Designing an antibody against a PqqD family protein

A glutamate projects from a helix of the target, a PqqD family protein from Acidobacteriota, placing a negative charge beside a hydrophobic patch. The binder is an antibody Fv, numbered sequentially along each chain. Every structure here, and every verdict on whether binding improves, weakens or holds, comes from computation rather than experiment.

Target sequence: MRENQIAPETMICRSEALLFNNLGNDIVMMDIEQGSYYGLEGTAARIWEFTEAPVTVGSLCDRLMSEYEVSPEQCRQEVAVFLDDLLSRKIVQIVDQTKS

Starting antibody: VH: QVQLVQSGAEVKKPGSSVKVSCKASGGSGSIRKVSWVRQAPGQGLEWMGGIDTYFGTINYAQKFQGRVTITADESTSTAYMELSSLRSEDTAVYYCARLLLLGPTAEFWGQGTLVTVSS VL: DIVMTQSPDSLAVSLGERATINCKSSQSFEEIEDLVKHLAWYQQKPGQPPKLLIYWASYRASGVPDRFSGSGSGTDFTLTISSLQAEDVAVYYCQQSHKGLSTFGQGTKVEIK

In silico complex, binder last:
């Protein structure tokens, strides 16, 4: 069992602090506060699109596996690592699931 | 477990073409993202090109532009690489590789297909 | 195209000692940071296909022993074998990709001293 993977029930959403633009299948982002430019290509850009509205990590992985025929273990591992990096850069954020 | 099984070794004459197949089985059986890499005897790995059927993109290394054609048939889970106008320096083992979901890193490799070009 | 240069071309290391392989990309600074690092390391033994060791510069592939580690960013990357074992005798390749194109380094042969 792998350690430190973001939990499948974690709900995430893209940060509102970023400007972005599509370039074909790719995305270019600007973090205005930090003055940083980031790029996402292909499938990584697709994952970014899924975070437009709150989505659990598990649901995101399930959607990717239905669209891409990849091994479930590798898919979950790649998504977890990628989302952890996006969280650390505040490109996405964890949102509270407990609403009244 | 995913396996990539390639077609058997071939002996070709200069000026001819070769088409190598790569069939995915086990696991998901998907052939959506594949690269082709060759290795001449005693030499290093040389990337030839790749295909991503989800985005409909095909890219070729400049060295092979005009001689290589990469295709995939998702219904049979098989990718193909065809190299035309063969020369003796095209003698090599040709590998297919299935890529990670994120990015072009080769996760699984086929067993290799030896293509010998001799006059 | 990106040119990937590995150093050294060959390396002889005593059993249990550290082996270090460097990979340098010809690509200069980019204004836009790719969030998925497109740098990988592969091991190849005679008569076998390559095997993935490290993806995204620093993550070990499944089943790869923890004595293998990758590090680096930008144009300079390193594969480290912390305690060389007999089964680690192989040729090692780095690979970088950009905009759908990919390039391997020339390879580094690792032998037991």
């Amino acid at each position: 069992m792998r350690e430190n993977q973001i939990a499948p029930e974690t709900m995430i959403c893209r940060s509102e602090a970023l400007l972005f633009n599509n370039l074909g299948n790719d995305i270019v982002m600007m973090d205005i506060e930090q003055g940083s430019y980031y790029g996402l290509e292909g499938t990584a850009a697709r994952i970014w699109e899924f975070t437009e509205a709150p989505v659990t990590v598990g649901s995101l992985c399930d959607r990717l596996m239905s669209e891409y025929e990849v091994s479930p273990e590798q898919c979950r591992q790649e998504v977890a690592v990628f989302l952890d990096d996006l969280l650390s850069r505040k490109i996405v954020q964890i949102v509270d699931q407990t609403k009244s | 477990q995913v396996q990539l099984v390639q077609s058997g070794a071939e002996v070709k004459k200069p000026g001819s073409s070769v088409k190598v197949s790569c069939k995915a089985s086990g696991g998901s059986g998907s052939i959506r993202k594949v690269s082709w890499v060759r290795q001449a005897p005693g030499q290093g790995l040389e990337w030839m090109g790749g295909i991503d059927t989800y985005f409909g993109t095909i890219n070729y290394a400049q060295k092979f532009q005009g001689r290589v054609t990469i295709t995939a048939d998702e219904s049979t889970s098989t990718a193909y690489m065809e190299l035309s106008s063969l020369r003796s320096e095209d003698t090599a083992v040709y590998y297919c590789a299935r890529l990670l979901l994120l990015g072009p890193t080769a996760e699984f490799w086929g067993q290799g297909t030896l293509v010998t070009v001799s006059s | 195209d990106i040119v990937m240069t590995q150093s050294p071309d060959s390396l002889a290391v005593s059993l249990g000692e550290r082996a270090t392989i460097n990979c340098k990309s010809s690509q200069s600074f980019e204004e836009i940071e790719d969030l998925v690092k497109h740098l990988a390391w592969y091991q190849q033994k005679p008569g076998q296909p390559p095997k993935l060791l490290i993806y995204w510069a620093s993550y070990r592939a499944s089943g790869v022993p923890d004595r293998f580690s990758g590090s680096g960013s930008g144009t300079d990357f390193t594969l480290t074998i912390s305690s060389l074992q007999a089964e680690d005798v192989a040729v090692y390749y780095c690979q970088q990709s950009h905009k759908g194109l990919s390039t391997f380094g020339q390879g580094t042969k690792v032998e037991i001293k």

That glutamate, target Glu78, hydrogen bonds to the backbone of heavy Leu101 and Leu102 in CDR-H3, while CDR-L1 pairs with a target strand at Tyr37 and Gly39. Antibody residues are labelled heavy or light. Each round modifies the best design so far, called the reference, and is compared with it.

What happens with heavy Arg98→Gly and Leu102→His? Predicted affinity falls sharply. Heavy Arg98 has no steady contact, but heavy Leu102 nestles among target Thr43, Ala44, Ile47 and Phe82, a largely nonpolar pocket that probably suits histidine poorly. The variant cannot be placed reliably, so the cause is uncertain.

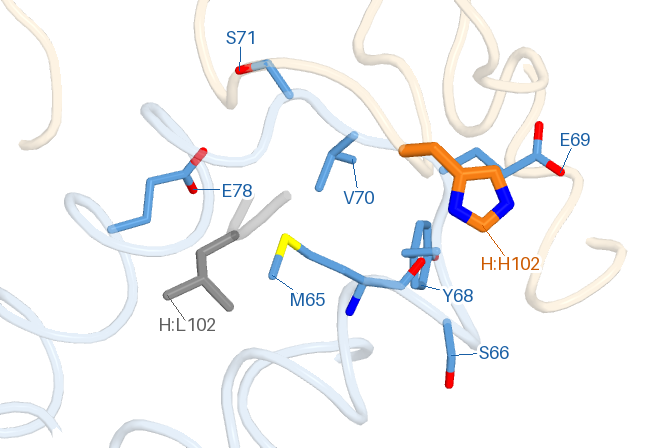
Heavy Leu102→His is overlaid on the earlier pose near target Tyr68, Val70 and Glu78, with the old side chain gray, the new one orange and target residues blue. Throughout, dashed lines are the polar contacts of just the one model drawn; the text goes by what most predictions agree on, which may be fewer bonds.

How do light Asp34→Gly and Leu35→Ala fare? They score below the reference. The glycine backbone bonds to target Arg89, but alanine gives up leucine's fit against target Tyr38, Leu40 and Ile91 and its backbone bond to Gly39. Those losses may outweigh the gain.

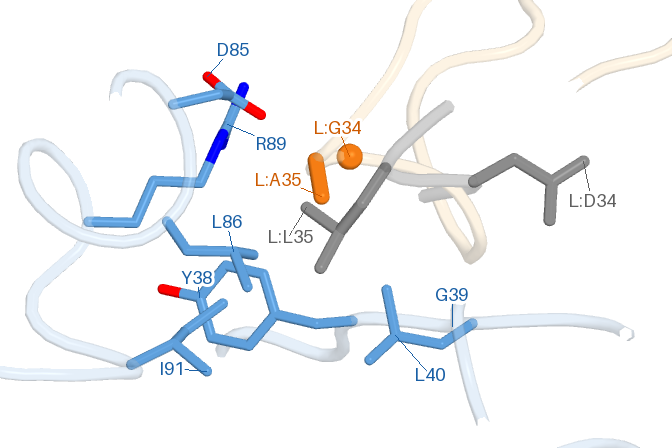
Light Leu35→Ala and Asp34→Gly appear with target Tyr38, Leu40, Arg89 and Ile91.

What about heavy Leu100→Val with light Asp34→Glu? The pair is predicted to be tolerated, and the reference stays. Valine still rests against target Glu78. The longer glutamate reaches target Gly39 and Glu41 but keeps a negative charge beside the latter.

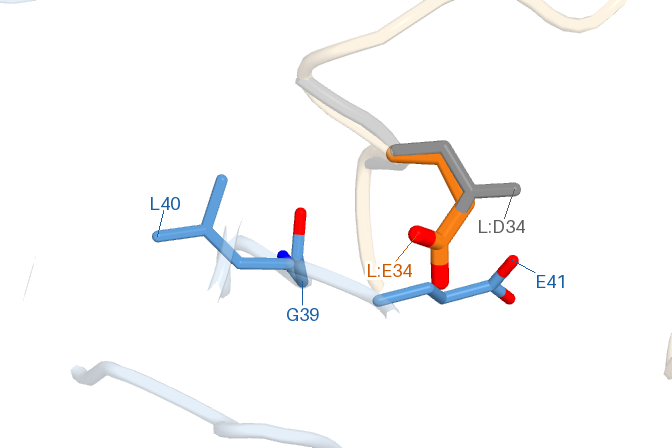
Light Asp34→Glu is shown with target Gly39, Leu40 and Glu41.

What follows from heavy Glu107→Asp and light Glu33→Asp? Predicted affinity holds about level, and neither is kept. Either acid at heavy 107 only grazes target Gln74. Light Asp33, though shorter, preserves the backbone pairing with target Tyr37 and Gly39 and the salt bridge to Arg89.

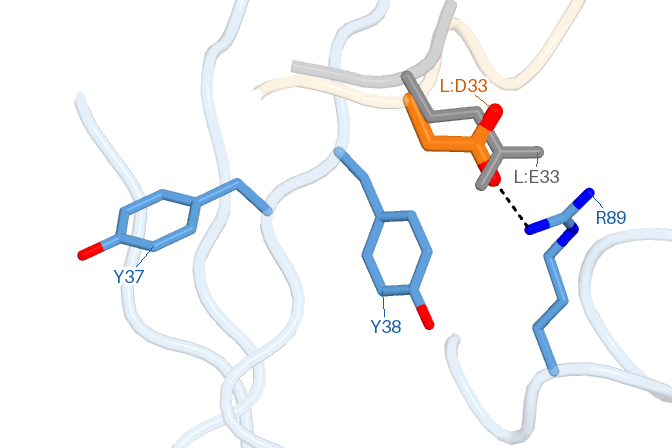
Light Glu33→Asp appears with target Tyr37, Tyr38 and Arg89.

How do heavy Ser30→Lys and light Leu35→Ser compare? This variant is predicted to bind worse. Lysine loses a hydrogen bond to the backbone of target Glu69. Light Ser35 still meets target Tyr38 but lets go of Gly39, Leu40, Arg89 and Ile91. Either change could be responsible.

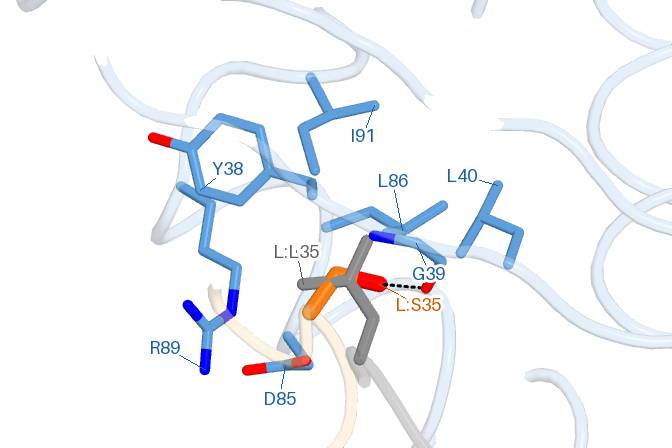
Light Leu35→Ser is drawn with target Tyr38, Leu40, Arg89 and Ile91.

What comes of heavy Arg32→Lys, Tyr54→Asp and Phe55→His with light His98→Arg? They score about level with the reference, which stands. Lysine shifts from target Tyr68 to Glu69, aspartate loses tyrosine's bond to target Glu67, and heavy His55 gains one to target Tyr68, so gains and losses may cancel. Light 98 has no steady contact either way.

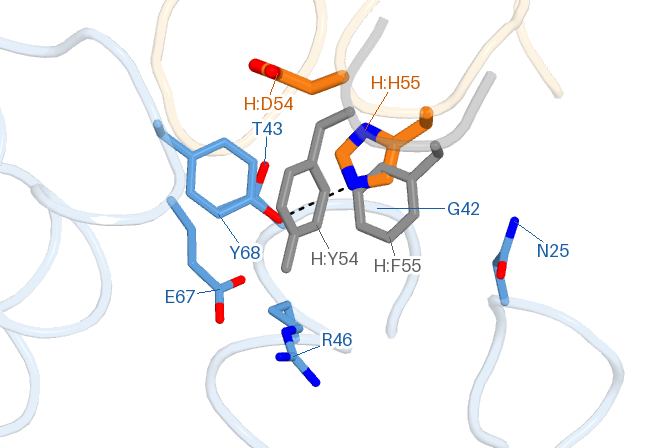
Heavy Phe55→His and Tyr54→Asp appear with target Gly42, Thr43, Glu67 and Tyr68.

And heavy Tyr54→Asp, Phe55→Asn and Leu101→Lys with light Glu33→Arg? The set is predicted to be severely damaging, leaving no trustworthy model of the complex. Plausibly, lysine brings a charge where leucine lies against target Thr43, Tyr68 and Cys75, while arginine turns attraction to target Arg89 into repulsion. No single change is isolated.

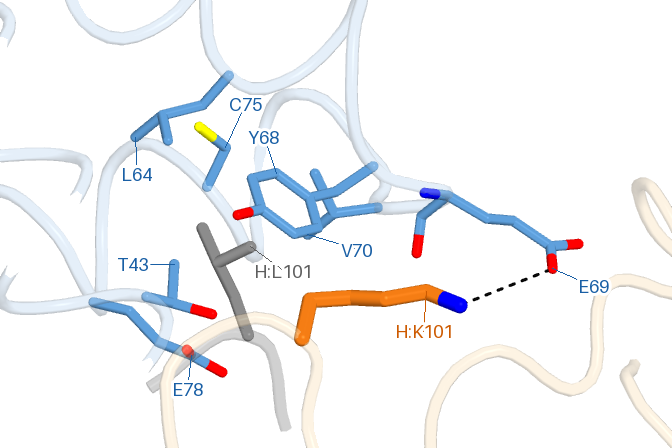
Heavy Leu101→Lys is shown with target Thr43, Tyr68, Cys75 and Glu78.

Where do heavy Arg32→Lys and Phe55→Tyr with light Leu35→Gly and Lys99→Arg lead? Predicted binding is about the same, so the reference remains. Heavy Lys32 again meets target Glu69, and tyrosine adds hydrogen bonds to target Gly42 and Tyr68. Light Arg99 loses a salt bridge to target Glu41, and glycine trades leucine's contacts for a backbone bond to target Arg89. The leucine is thus dispensable here, perhaps because the new bonds compensate.

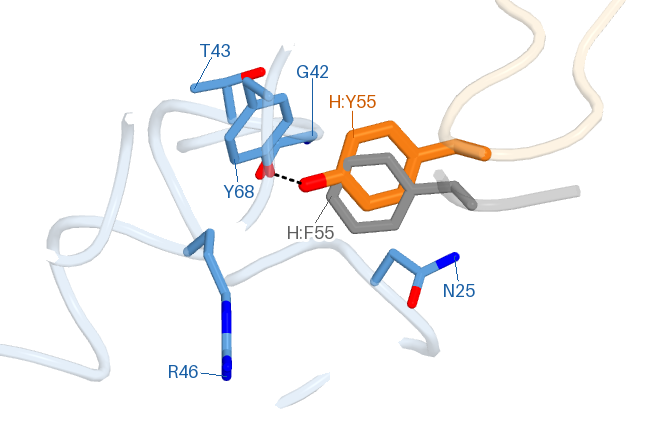
Heavy Phe55→Tyr appears with target Asn25, Gly42, Thr43 and Tyr68.

What do heavy Gly56→Asp and light Asp34→Met do? Predicted affinity rises, and both enter the reference. Methionine lies along target Gly39, Leu40 and Glu41 and removes the like charge beside Glu41. Heavy 56 makes no steady contact before or after, so methionine is the likelier cause, although nearby heavy Tyr54 also moves its hydrogen bond from target Glu67 to the Glu69 backbone.

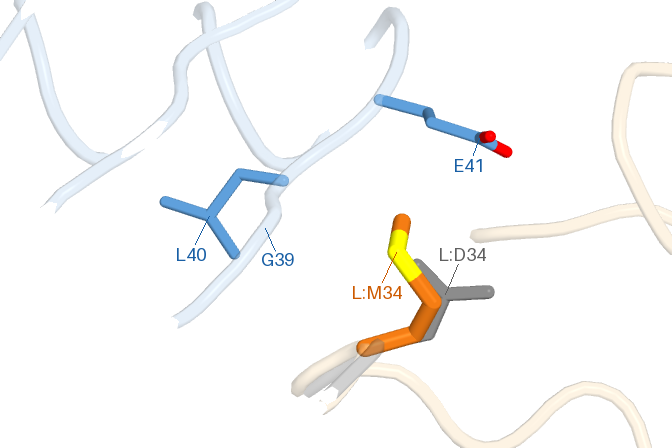
Light Asp34→Met is drawn with target Gly39, Leu40 and Glu41.

How does a round of heavy Arg32→Lys and light Tyr59→Asn turn out? It scores above the reference and replaces it. Lysine settles against target Glu69, which arginine only brushes, while asparagine largely withdraws from target Val81. Since the same lysine appears in two neutral rounds, the contacts do not clearly explain the gain.

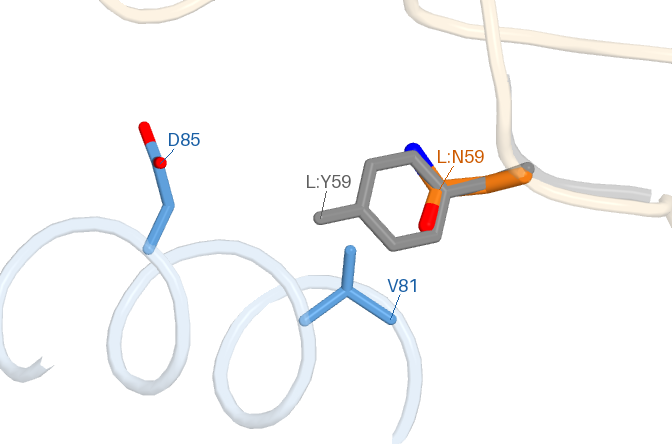
Light Tyr59→Asn appears with target Val81 and Asp85.

What of heavy Ser30→Gly and Leu100→Phe with light Trp56→Arg and Ser62→Gly? They are predicted to diminish binding greatly. Tryptophan spans target Glu78, Val81 and Phe82, whereas arginine retains only Phe82, and heavy Gly30 loses a hydrogen bond to target Glu69. These losses seem the likeliest causes, as phenylalanine still meets target Glu78 and light 62 remains peripheral.

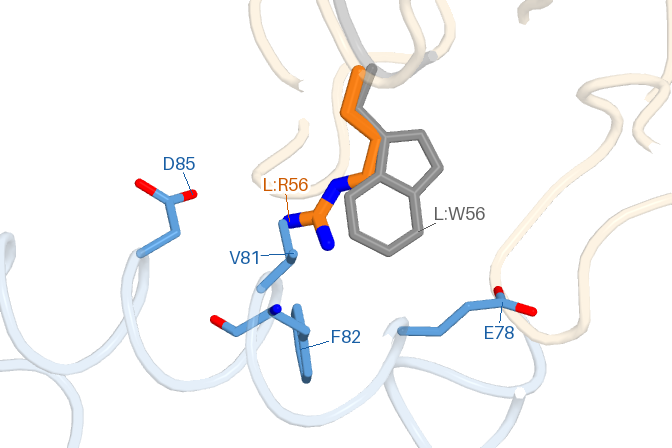
Light Trp56→Arg is shown with target Glu78, Val81 and Phe82.

What results from heavy Ser30→Asp and Leu100→Arg? The variant scores far below the reference. Arginine gains a salt bridge to target Glu78 and a hydrogen bond to Gln77, but light Trp56 loses touch with that glutamate. Aspartate swaps serine's bond to target Glu69 for an acid beside an acid. Repulsion and disturbed packing may outweigh the new bonds.

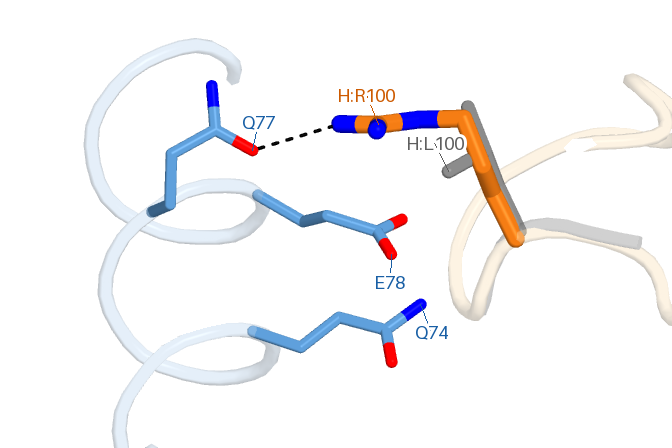
Heavy Leu100→Arg appears with target Gln74, Gln77 and Glu78.

How do heavy Ser28→Val and Glu107→Leu fare with light Leu35→Ile and Leu101→Ile? They are predicted to boost binding, and all are carried forward. Valine extends contact from target Val70 to Glu69 and Ser71. Heavy Leu107 leans on target Gln74, giving up a hydrogen bond but removing a negative charge near Glu78. Light Ile35 keeps leucine's contacts, and light 101 still has no steady partner. Target Glu69 also gains a salt bridge from heavy Lys32 and a bond to its backbone from heavy Arg98, so the credit may be shared.

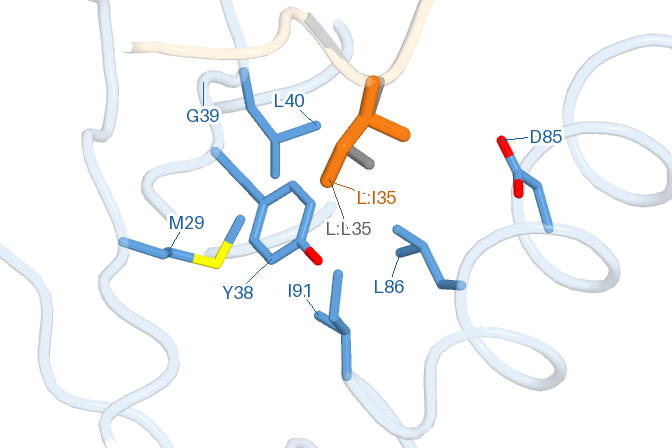
Light Leu35→Ile is drawn with target Tyr38, Leu40, Leu86 and Ile91.

What happens with heavy Leu102→Pro and light Glu33→Phe? Predicted affinity falls steeply, and no dependable pose emerges. Proline lacks the backbone hydrogen that leucine can offer target Glu78, and phenylalanine cannot form a salt bridge with target Arg89. Both loops may therefore lose their footing.

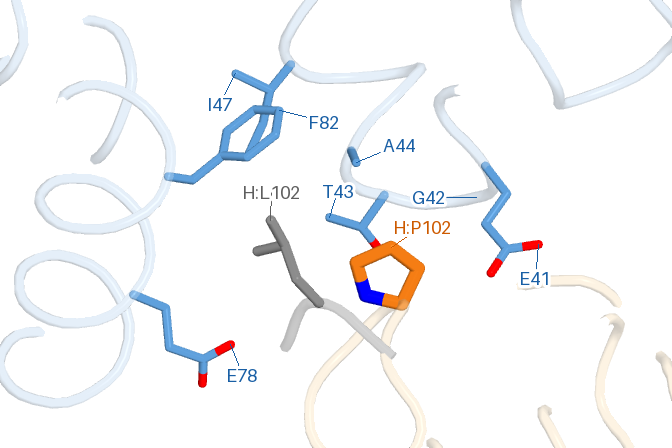
Heavy Leu102→Pro is overlaid on the earlier pose near target Thr43, Ile47, Glu78 and Phe82.

And light Glu33→Lys with Ile35→Trp? The pair is predicted to bind worse. Lysine puts a positive charge near target Arg89, and tryptophan, perhaps too bulky, leaves the pocket of target Tyr38, Leu40, Leu86 and Ile91. Both positions lose their backbone pairing with the strand.

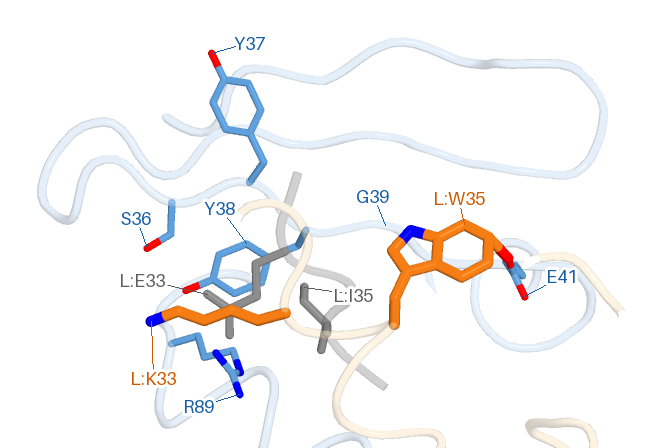
Light Ile35→Trp and Glu33→Lys appear near target Tyr38, Gly39 and Arg89, with the old binder overlaid on the new pose.

What do heavy Leu100→Lys and light Met34→Pro, Tyr55→Val and Ser62→Tyr bring? Together they score below the reference. Lysine forms a salt bridge with target Glu78, but proline retains little of methionine's contact with the strand, and light Glu33 loses its bridge to target Arg89. Light 55 and 62 are marginal before and after, so a disturbed CDR-L1 is a plausible explanation.

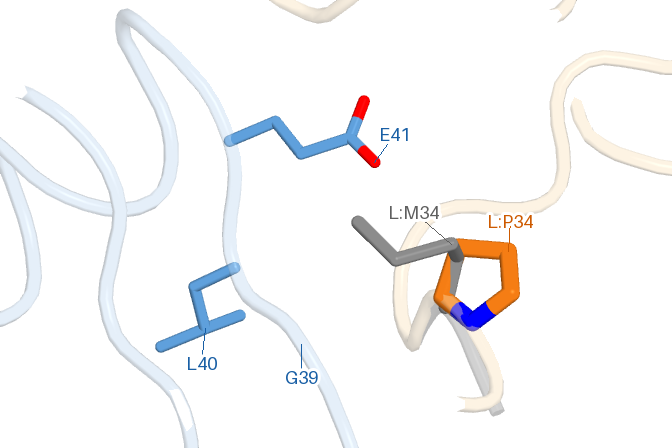
Light Met34→Pro is shown with target Gly39, Leu40 and Glu41.

How about heavy Ile31→Val and Phe55→Tyr with light Glu31→Pro and His38→Glu? They are predicted to be tolerated but are not adopted. Tyrosine adds hydrogen bonds to target Gly42, Thr43 and Tyr68. Possibly offsetting this, proline loosens contact with target Tyr37, and light Glu38 replaces a bond to target Glu41 with a like charge. Heavy 31 has no steady contact in either form.

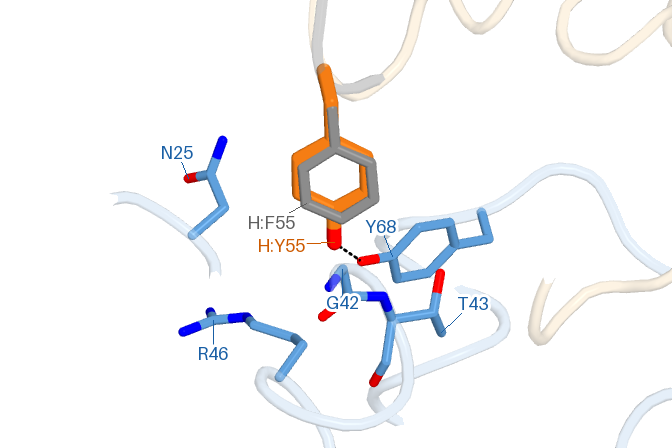
Heavy Phe55→Tyr is drawn with target Asn25, Gly42, Thr43 and Tyr68.

What follows from heavy Leu99→Met and Phe108→Gln? Predicted affinity hardly moves, and the reference stays. Both original residues merely skim target Gln74. Methionine does likewise and glutamine makes no steady contact, so there is probably little at stake.

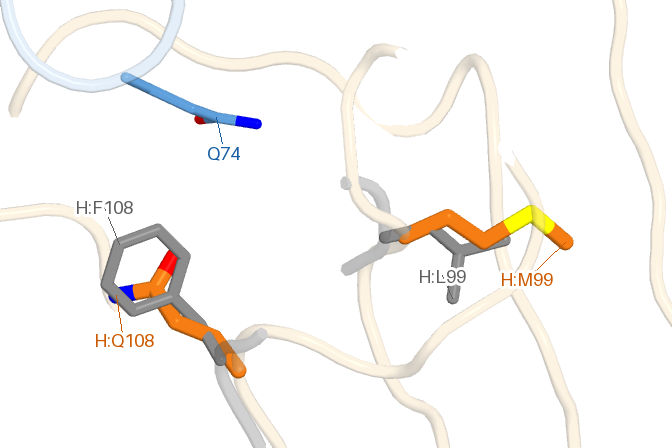
Heavy Leu99→Met and Phe108→Gln appear with target Gln74.

The best design overall comes from the thirteenth round and is predicted to bind far better than the start, with a confidently modelled interface. It carries heavy Ser28→Val, Arg32→Lys, Gly56→Asp and Glu107→Leu, and light Asp34→Met, Leu35→Ile, Tyr59→Asn and Leu101→Ile.

Final antibody: VH: QVQLVQSGAEVKKPGSSVKVSCKASGGVGSIKKVSWVRQAPGQGLEWMGGIDTYFDTINYAQKFQGRVTITADESTSTAYMELSSLRSEDTAVYYCARLLLLGPTALFWGQGTLVTVSS VL: DIVMTQSPDSLAVSLGERATINCKSSQSFEEIEMIVKHLAWYQQKPGQPPKLLIYWASNRASGVPDRFSGSGSGTDFTLTISSLQAEDVAVYYCQQSHKGISTFGQGTKVEIK

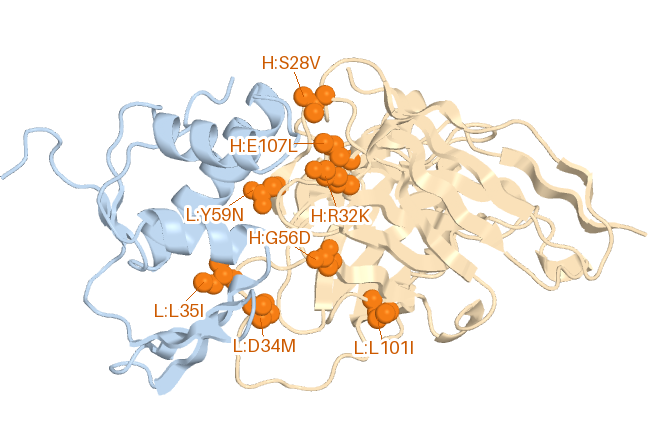
The final complex shows the target in pale blue, the binder in pale orange and the side chains that differ from the start as orange spheres.

Because every round combines changes, the preferences of single positions are inferences. The predictions favor leucines at heavy 101 and 102, with side chains against the target's nonpolar surface and backbones bonded to its Glu78, flanked by a modest aliphatic residue at heavy 100 and tryptophan at light 56. Along the target strand, they favor backbone pairing, an acid at light 33 for target Arg89, and uncharged methionine at light 34 beside target Glu41. Isoleucine or leucine suits light 35, although glycine is tolerated in one combination. Around target Glu69 they favor heavy Val28, Ser30 and Lys32, with heavy Leu107 against target Gln74, while heavy 55 accepts phenylalanine, tyrosine or histidine.

The predictions argue against charge at heavy 101, histidine or proline at heavy 102, positive or aromatic residues at light 33, proline at light 34, tryptophan at light 35 and arginine at light 56. They also give no support to a positive residue at heavy 100, since both variants that form a salt bridge from there to target Glu78 are predicted to bind worse.